The target is an SbsA Ig-like domain-containing protein from Arenimonas, with the sequence: MHLLSSSTSSPAAKVIADVQVHCLRPSHCQTACAPGRTVLEIHFNRPMAPTIHIFGDMPEVLGPPTWNDARDVLVIPVMLAPRARYRLRLNAGTDAGFRGEDGQLLAPCEWSFSVR

The starting design is a helical minibinder of 93 residues: SRREAMRELAREVSRRLVERGSSEEMWREVAELGREFLKRIGVEEDVEEKVRRFVANVKLAYLGIEEFPDLTPEEMFDLLKDTLFEILEDLFA

The predicted pose of the binder on its target:
């Protein structure tokens, strides 16, 4: 059976949701985070290329960052110092940085939190 | 120029990391390259704090890329080099 003449689909509008951070752990502007060994988590709204671009006052990194199987969660093992304040940025608005697997860059995103 | 010095530093650090990987000695070398860069561009204040931030950011970038086993050394170098230049622009531009 061959239905070429009945199978018309309009060119689908390219519906590509903008790359966004869905969730941060600790949350942005969270206060009184527990000190010590923990993880930072960045949850994106879509699968990502492997590029990592976080800079600023980064806590001590205790081991390799890892992506989950779906490549939409990045986990970074860290040591949070007591009473520290951390101010980070994701991306800088240039051609390098966090991007979806389709190549779309994440818009620059601020991330701060403080430790008790 | 400052930007040219940043590109040179990004390339050299990336080359060493891709060729030799992560080690305590490597991170001391990255710190020394950072100090030399700061001296070259005339930064004399808070040098050790700036170096610490540089090394921390480079370490995160490298360890993240290293976890993707499908990248060739050339792909790793290109990606790391561009990321390090971005780090330098954020920290020192």
């Amino acid at each position: 059976m061959h239905l070429l003449s009945s199978s018309t689909s309009s060119p689908a509008a390219k519906v590509i949701a903008d790359v966004q951070v869905h969730c941060l752990r600790p949350s942005h502007c969270q206060t009184a985070c527990a000190p010590g060994r923990t993880v930072l988590e960045i949850h994106f709204n879509r699968p990502m290329a492997p590029t990592i671009h976080i800079f600023g006052d980064m806590p001590e990194v205790l081991g390799p960052p890892t992506w989950n199987d779906a490549r939409d969660v990045l986990v970074i093992p860290v040591m949070l110092a007591p009473r520290a304040r951390y101010r980070l940025r994701l991306n800088a608005g240039t051609d390098a940085g966090f991007r979806g697997e389709d190549g779309q860059l994440l818009a620059p995103c601020e991330w701060s939190f403080s430790v008790r | 120029s400052r930007r040219e010095a940043m590109r040179e530093l990004a390339r050299e650090v990336s080359r060493r990391l891709v060729e030799r990987g992560s080690s305590e000695e490597m991170w001391r070398e990255v710190a020394e390259l950072g100090r030399e860069f700061l001296k070259r561009i005339g930064v004399e204040e808070d040098v050790e704090e700036k170096v610490r931030r540089f090394v921390a950011n480079v370490k995160l970038a490298y360890l993240g890329i290293e976890e993707f086993p499908d990248l060739t050394p050339e792909e790793m170098f290109d990606l790391l080099k561009d990321t390090l230049f971005e780090i330098l622009e954020d920290l020192f531009a």

The site consists mostly of target loops between Pro50 and Trp67, with contributions from neighbouring strands. From helix 3 of the starting binder, Leu60 rests among the target's Ile52, Ile54, Met58, Pro65 and Ile76, while binder Leu63 and Phe68 meet target Pro65 and Pro50, respectively. From helix 4, Glu86 hydrogen-bonds to target Thr94, and Asp90 lies against target Phe55 and forms a salt bridge with target Arg89.

All structures are computed, and every verdict on binding is a prediction drawn from scoring a modelled interface, not a measurement. Changes are made to the binder, and each design is compared with its parent, the best design up to that point.

## Design 1: L60I, F68Y and P69F

Together, L60I, F68Y and P69F score far above the starting design. Ile60 keeps target Met58, Pro65 and Ile76 but loses Ile52 and Ile54. Tyr68 retains target Pro50, adds Thr66 and Trp67, and hydrogen-bonds to the Trp67 backbone, presumably through its new hydroxyl. In the adjoining loop, Phe69 reaches target Pro50 and Thr51, where proline had no lasting contact. The gain cannot be assigned to any single change, and all three pass into the new parent.

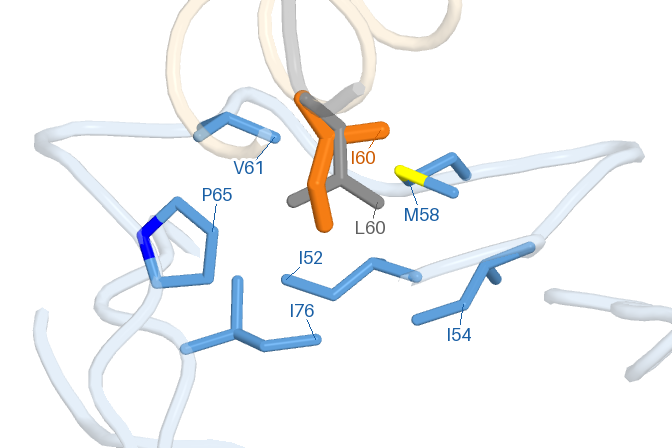
L60I near target Ile54, Met58, Pro65 and Ile76, with the old side chain gray, the new one orange and target residues blue. Dashes in these pictures mark polar contacts in a single prediction; the text follows the consensus of the predictions, so the two can differ.

## Design 2: Y68G

Y68G ranks lower than the parent. Glycine only grazes target Pro50, giving up Thr66, Trp67 and the hydrogen bond. The missing side chain probably explains the decline, although glycine may also loosen the end of helix 3.

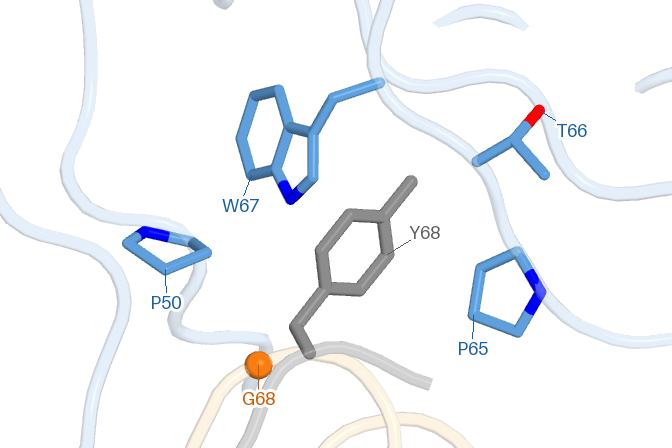
Y68G beside target Pro50, Pro65, Thr66 and Trp67.

## Design 3: I87W

In helix 4, I87W is expected to hurt binding. Tryptophan keeps isoleucine's contact with target Phe55 and adds Ile54, while binder Arg53 gains target Tyr86. These extra contacts do not account for the poorer result.

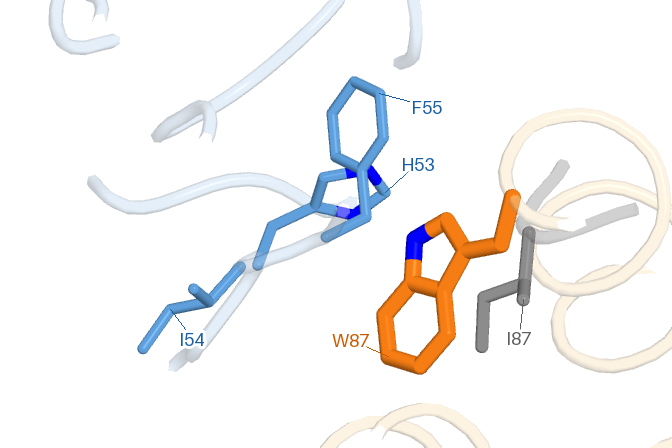
I87W beside target His53, Ile54 and Phe55.

## Design 4: K59L

With K59L, the design ranks far worse. The parent's Lys59, in helix 3, lies against target Val61 and hydrogen-bonds to its backbone. The variant cannot be placed reliably on the target, perhaps because leucine's side chain cannot donate that bond.

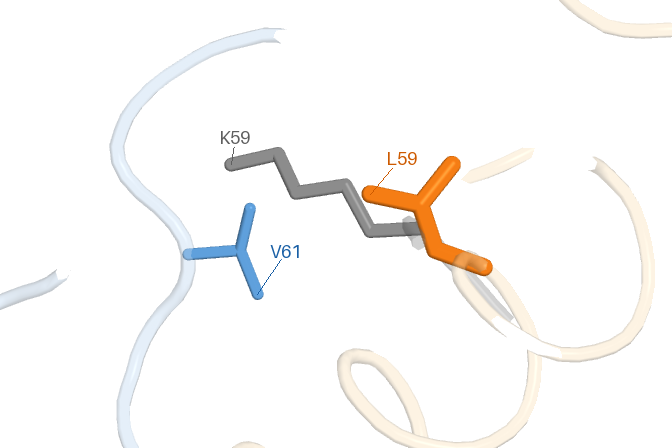
K59L beside target Val61.

## Design 5: N57T, E86D and L91F

The combination of N57T, E86D and L91F is far inferior by the score. In the parent, Asn57 of helix 3 touches target Phe55 and hydrogen-bonds to the backbone of target Gly56. On helix 4, Glu86 hydrogen-bonds to target His53 and Thr94, and Leu91 covers target Gly56. The shorter threonine and aspartate might fail to reach their partners, but the variant yields no dependable model, and the cause remains open.

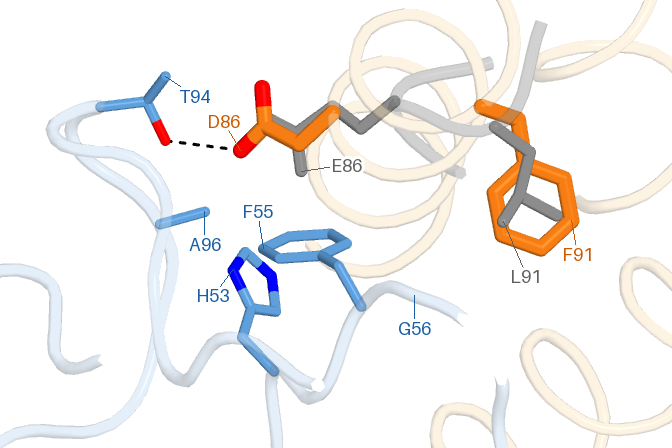
E86D and L91F near target His53, Phe55, Gly56 and Thr94.

## Design 6: A56S, N57D and D90S

A56S, N57D and D90S jointly score far below the parent. They put a polar group where binder Ala56 met target Met58, remove the amide donor of binder Asn57, and take away the charge that paired with target Arg89. Any of these could matter, and the variant's position on the target is uncertain.

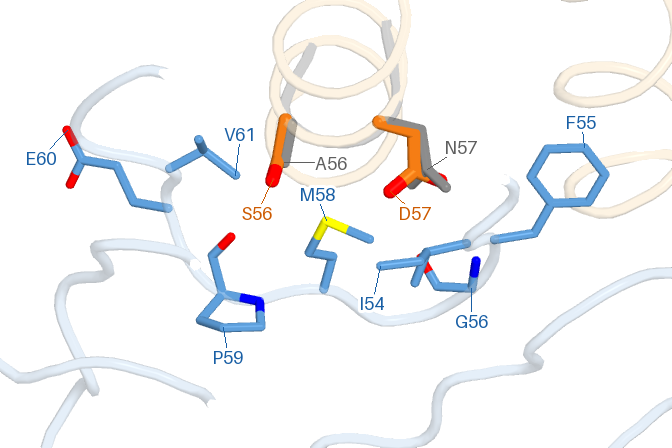
N57D and A56S, with the variant laid onto the parent's pose, near target Phe55, Gly56 and Met58.

## Design 7: R53K, K59A and F69Y

The design carrying R53K, K59A and F69Y ranks much lower. In helix 3, Lys53 preserves arginine's salt bridge to target Asp57. Ala59, however, loses both the packing and the hydrogen bond at target Val61, and Tyr69 keeps target Thr51 but leaves Pro50. Given K59L, the loss of Lys59 is a plausible cause, though it is not isolated here.

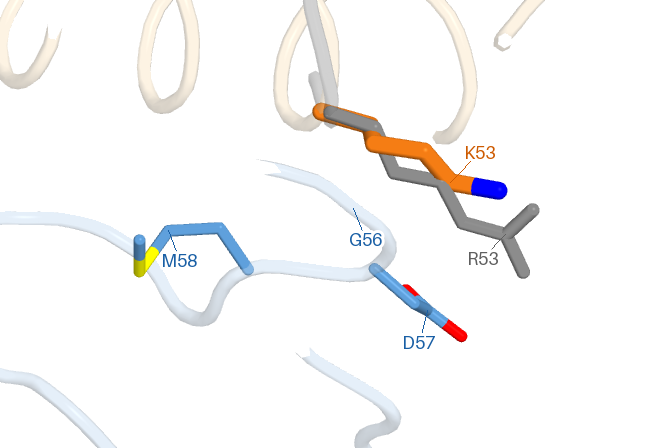
R53K beside target Gly56, Asp57 and Met58.

## Design 8: N57Q

N57Q scores below the parent. Glutamine still touches target Phe55 and bonds to the Gly56 backbone, but binder Ile60 loses target Met58 and binder Leu91 loses target Gly56. The longer amide may keep its bond at the cost of displacing nearby packing.

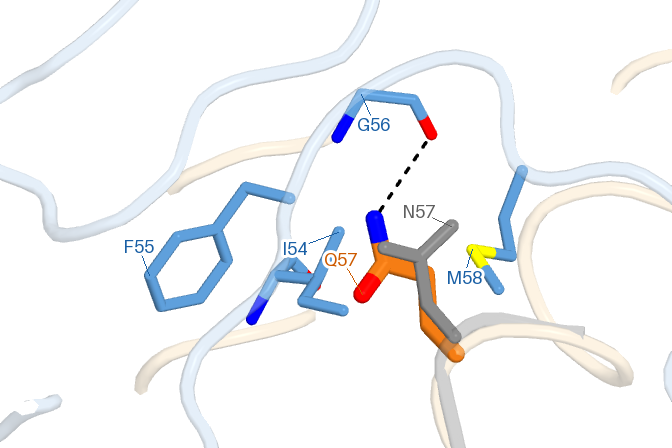
N57Q among target Ile54, Phe55, Gly56 and Met58.

## Design 9: L91F

Alone, L91F ranks about level with the parent and is not kept. Phenylalanine only brushes target Gly56, against which leucine rested. This tolerance suggests that the decline in design 5 involved N57T, E86D or the changes in combination.

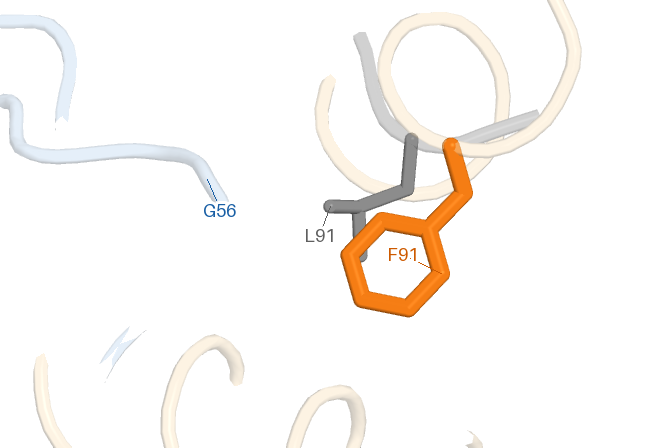
L91F beside target Gly56.

## Design 10: K59E

K59E is expected to hurt binding severely, and no trustworthy arrangement of the complex emerges. Glutamate reverses the charge and, like leucine and alanine, lacks a side-chain donor for the backbone of target Val61. That shared lack is the simplest explanation.

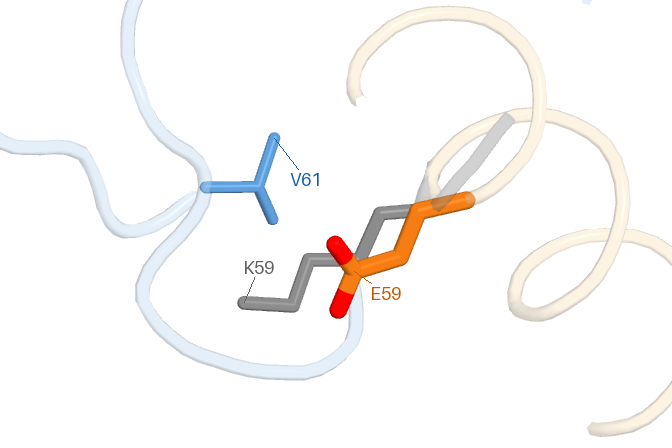
K59E beside target Val61.

## Design 11: R53Q

R53Q leaves the ranking essentially unchanged, so the parent stands. Glutamine stays against target Asp57 without the salt bridge, and binder Leu63 picks up target Gly63. Either the charge pair contributes little or its loss is offset.

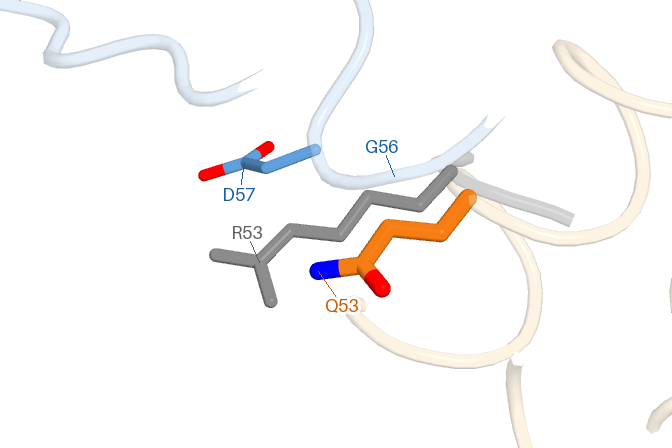
R53Q beside target Gly56 and Asp57.

## Design 12: I87V

I87V scores on a par with the parent and is not adopted. Valine, a carbon smaller, still meets target Phe55. Set beside I87W, this suggests that a compact aliphatic group fits here better than a bulky ring system.

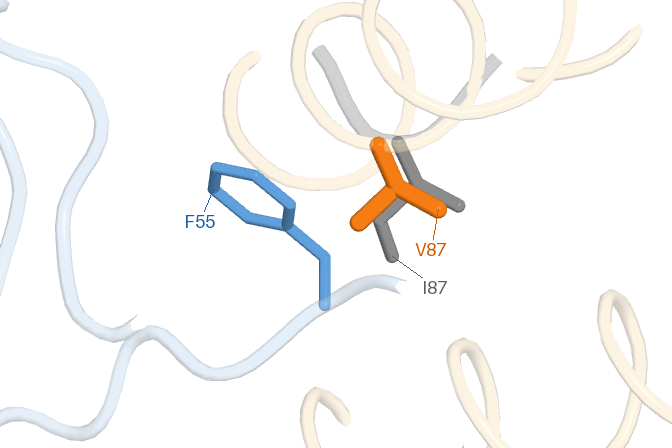
I87V beside target Phe55.

## Design 13: N57Y

By the score, N57Y is far inferior. The variant has no reliable placement, so its contacts are unknown. A large ring probably cannot reproduce asparagine's close approach to the backbone of target Gly56, where even glutamine carries a penalty.

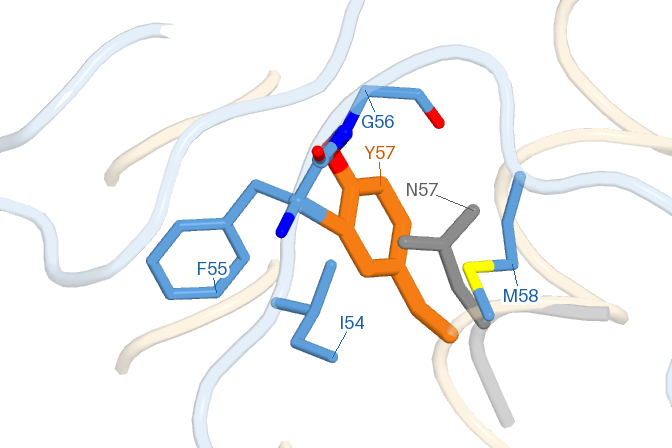
N57Y among target Ile54, Phe55, Gly56 and Met58.

## Design 14: S14T

S14T ranks higher, and this design becomes the parent. Neither serine nor threonine at this helix 1 position makes steady contact with the target, so the contacts offer no explanation. An effect within the binder's own fold is possible.

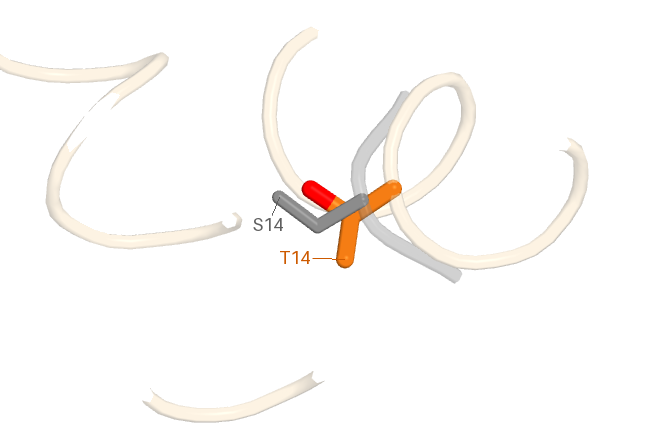
S14T, with no target residue near enough to be drawn.

## Design 15: Y68M

Y68M scores far below the new parent. Methionine touches target Thr51 in place of Pro50, Thr66 and Trp67, and the backbone hydrogen bond disappears. Binder Leu63 gains target Pro65, but binder Glu86 loses its bond to target His53, and binder Leu91 leaves target Gly56. As with glycine, losing the ring and hydroxyl appears costly, and here the disturbance extends to helix 4.

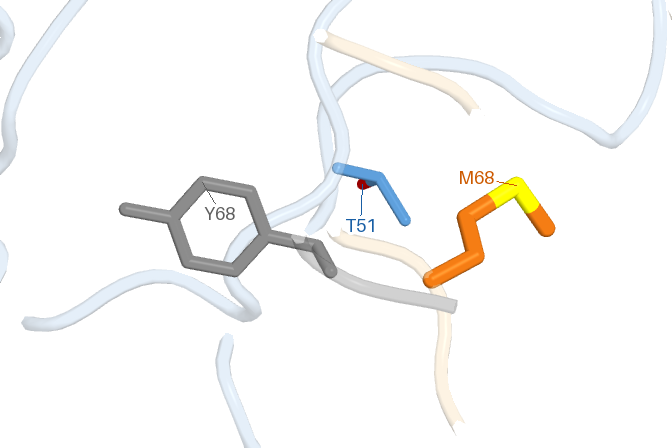
Y68M beside target Thr51, with the parent binder laid onto the new pose.

## Design 16: D90E

With D90E, the design ranks worse. Glutamate retains both the contact with target Phe55 and the salt bridge to target Arg89, which leaves the decline unexplained. The longer, more flexible side chain may simply be harder to hold in place.

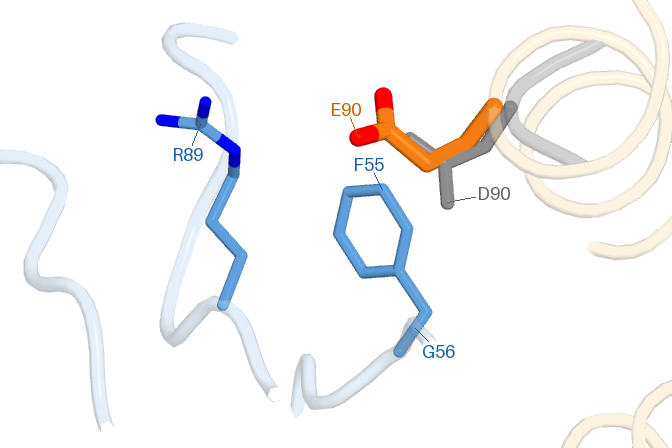
D90E beside target Phe55, Gly56 and Arg89.

## Design 17: I60L

I60L, a return to the starting residue, is far superior by the score and is carried forward. Leucine keeps target Met58, Pro65 and Ile76, and trades the parent's contact with target Val61 for Ile54. Because the two residues are isomers, shape is the likely reason: leucine branches farther from the backbone and also suits a helix better. Design 1 therefore probably gained through F68Y, P69F or both, despite L60I.

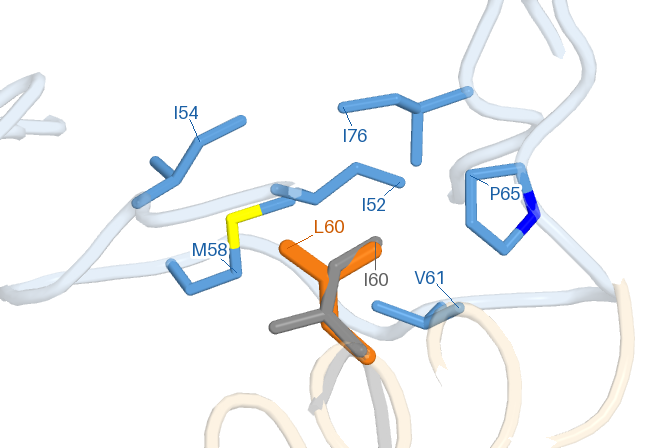
I60L among target Ile54, Met58, Val61, Pro65 and Ile76.

## Design 18: L60R

L60R ranks far below its parent, and the complex can no longer be modelled with confidence. Arginine would bring a long, charged side chain among target Ile54, Met58, Pro65 and Ile76, whose nonpolar surfaces are unlikely to compensate for burying it.

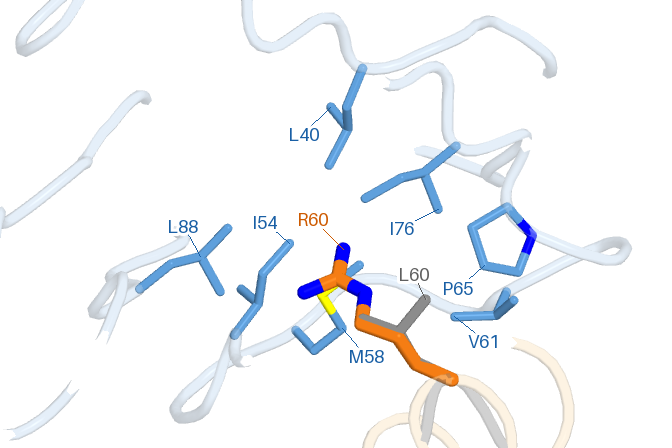
L60R, with the variant laid onto the parent's pose, among target Ile54, Met58, Pro65 and Ile76.

## The final design and the target's preferences

The best design overall is design 17, which carries S14T, F68Y and P69F, ranks far higher than the start and has a confidently predicted interface. Its sequence is: SRREAMRELAREVTRRLVERGSSEEMWREVAELGREFLKRIGVEEDVEEKVRRFVANVKLAYLGIEEYFDLTPEEMFDLLKDTLFEILEDLFA

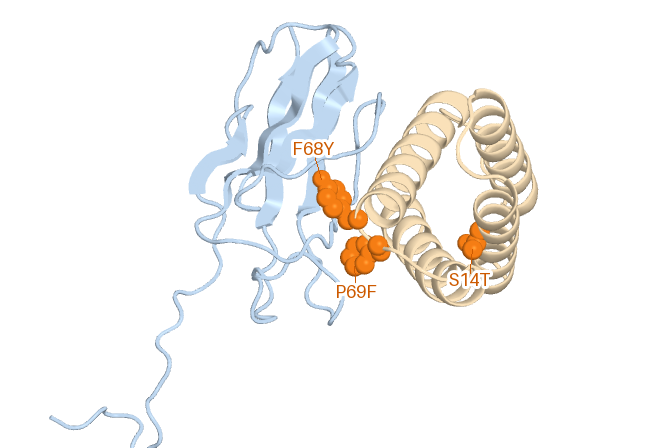
The final complex, with the target pale blue, the binder pale orange and side chains that differ from the start as orange spheres.

The predictions favor a binder whose helix 3 combines hydrophobic packing with hydrogen bonds to the target's loop backbone. Position 60 prefers leucine to isoleucine or arginine in the patch formed by target Ile54, Met58, Pro65 and Ile76. The binder's Asn57, Lys59 and Tyr68 bond to the backbone of target Gly56, Val61 and Trp67, respectively, and every design replacing one of them ranks lower. These positions appear to need, in turn, a short amide, a long hydrogen-bond donor and a hydroxyl-bearing ring. Binder Phe69 extends the interface over target Pro50 and Thr51, although its contribution is never tested alone.

On helix 4, the predictions favor isoleucine or valine over tryptophan at position 87, against target Phe55, and aspartate over glutamate at 90, opposite target Arg89. Glutamine at binder position 53 and phenylalanine at 91 are tolerated, while threonine at 14 is expected to help from outside the interface. The changes most strongly disfavored are arginine at 60, loss of the donor at 59, a large ring at 57 and methionine in place of tyrosine at 68.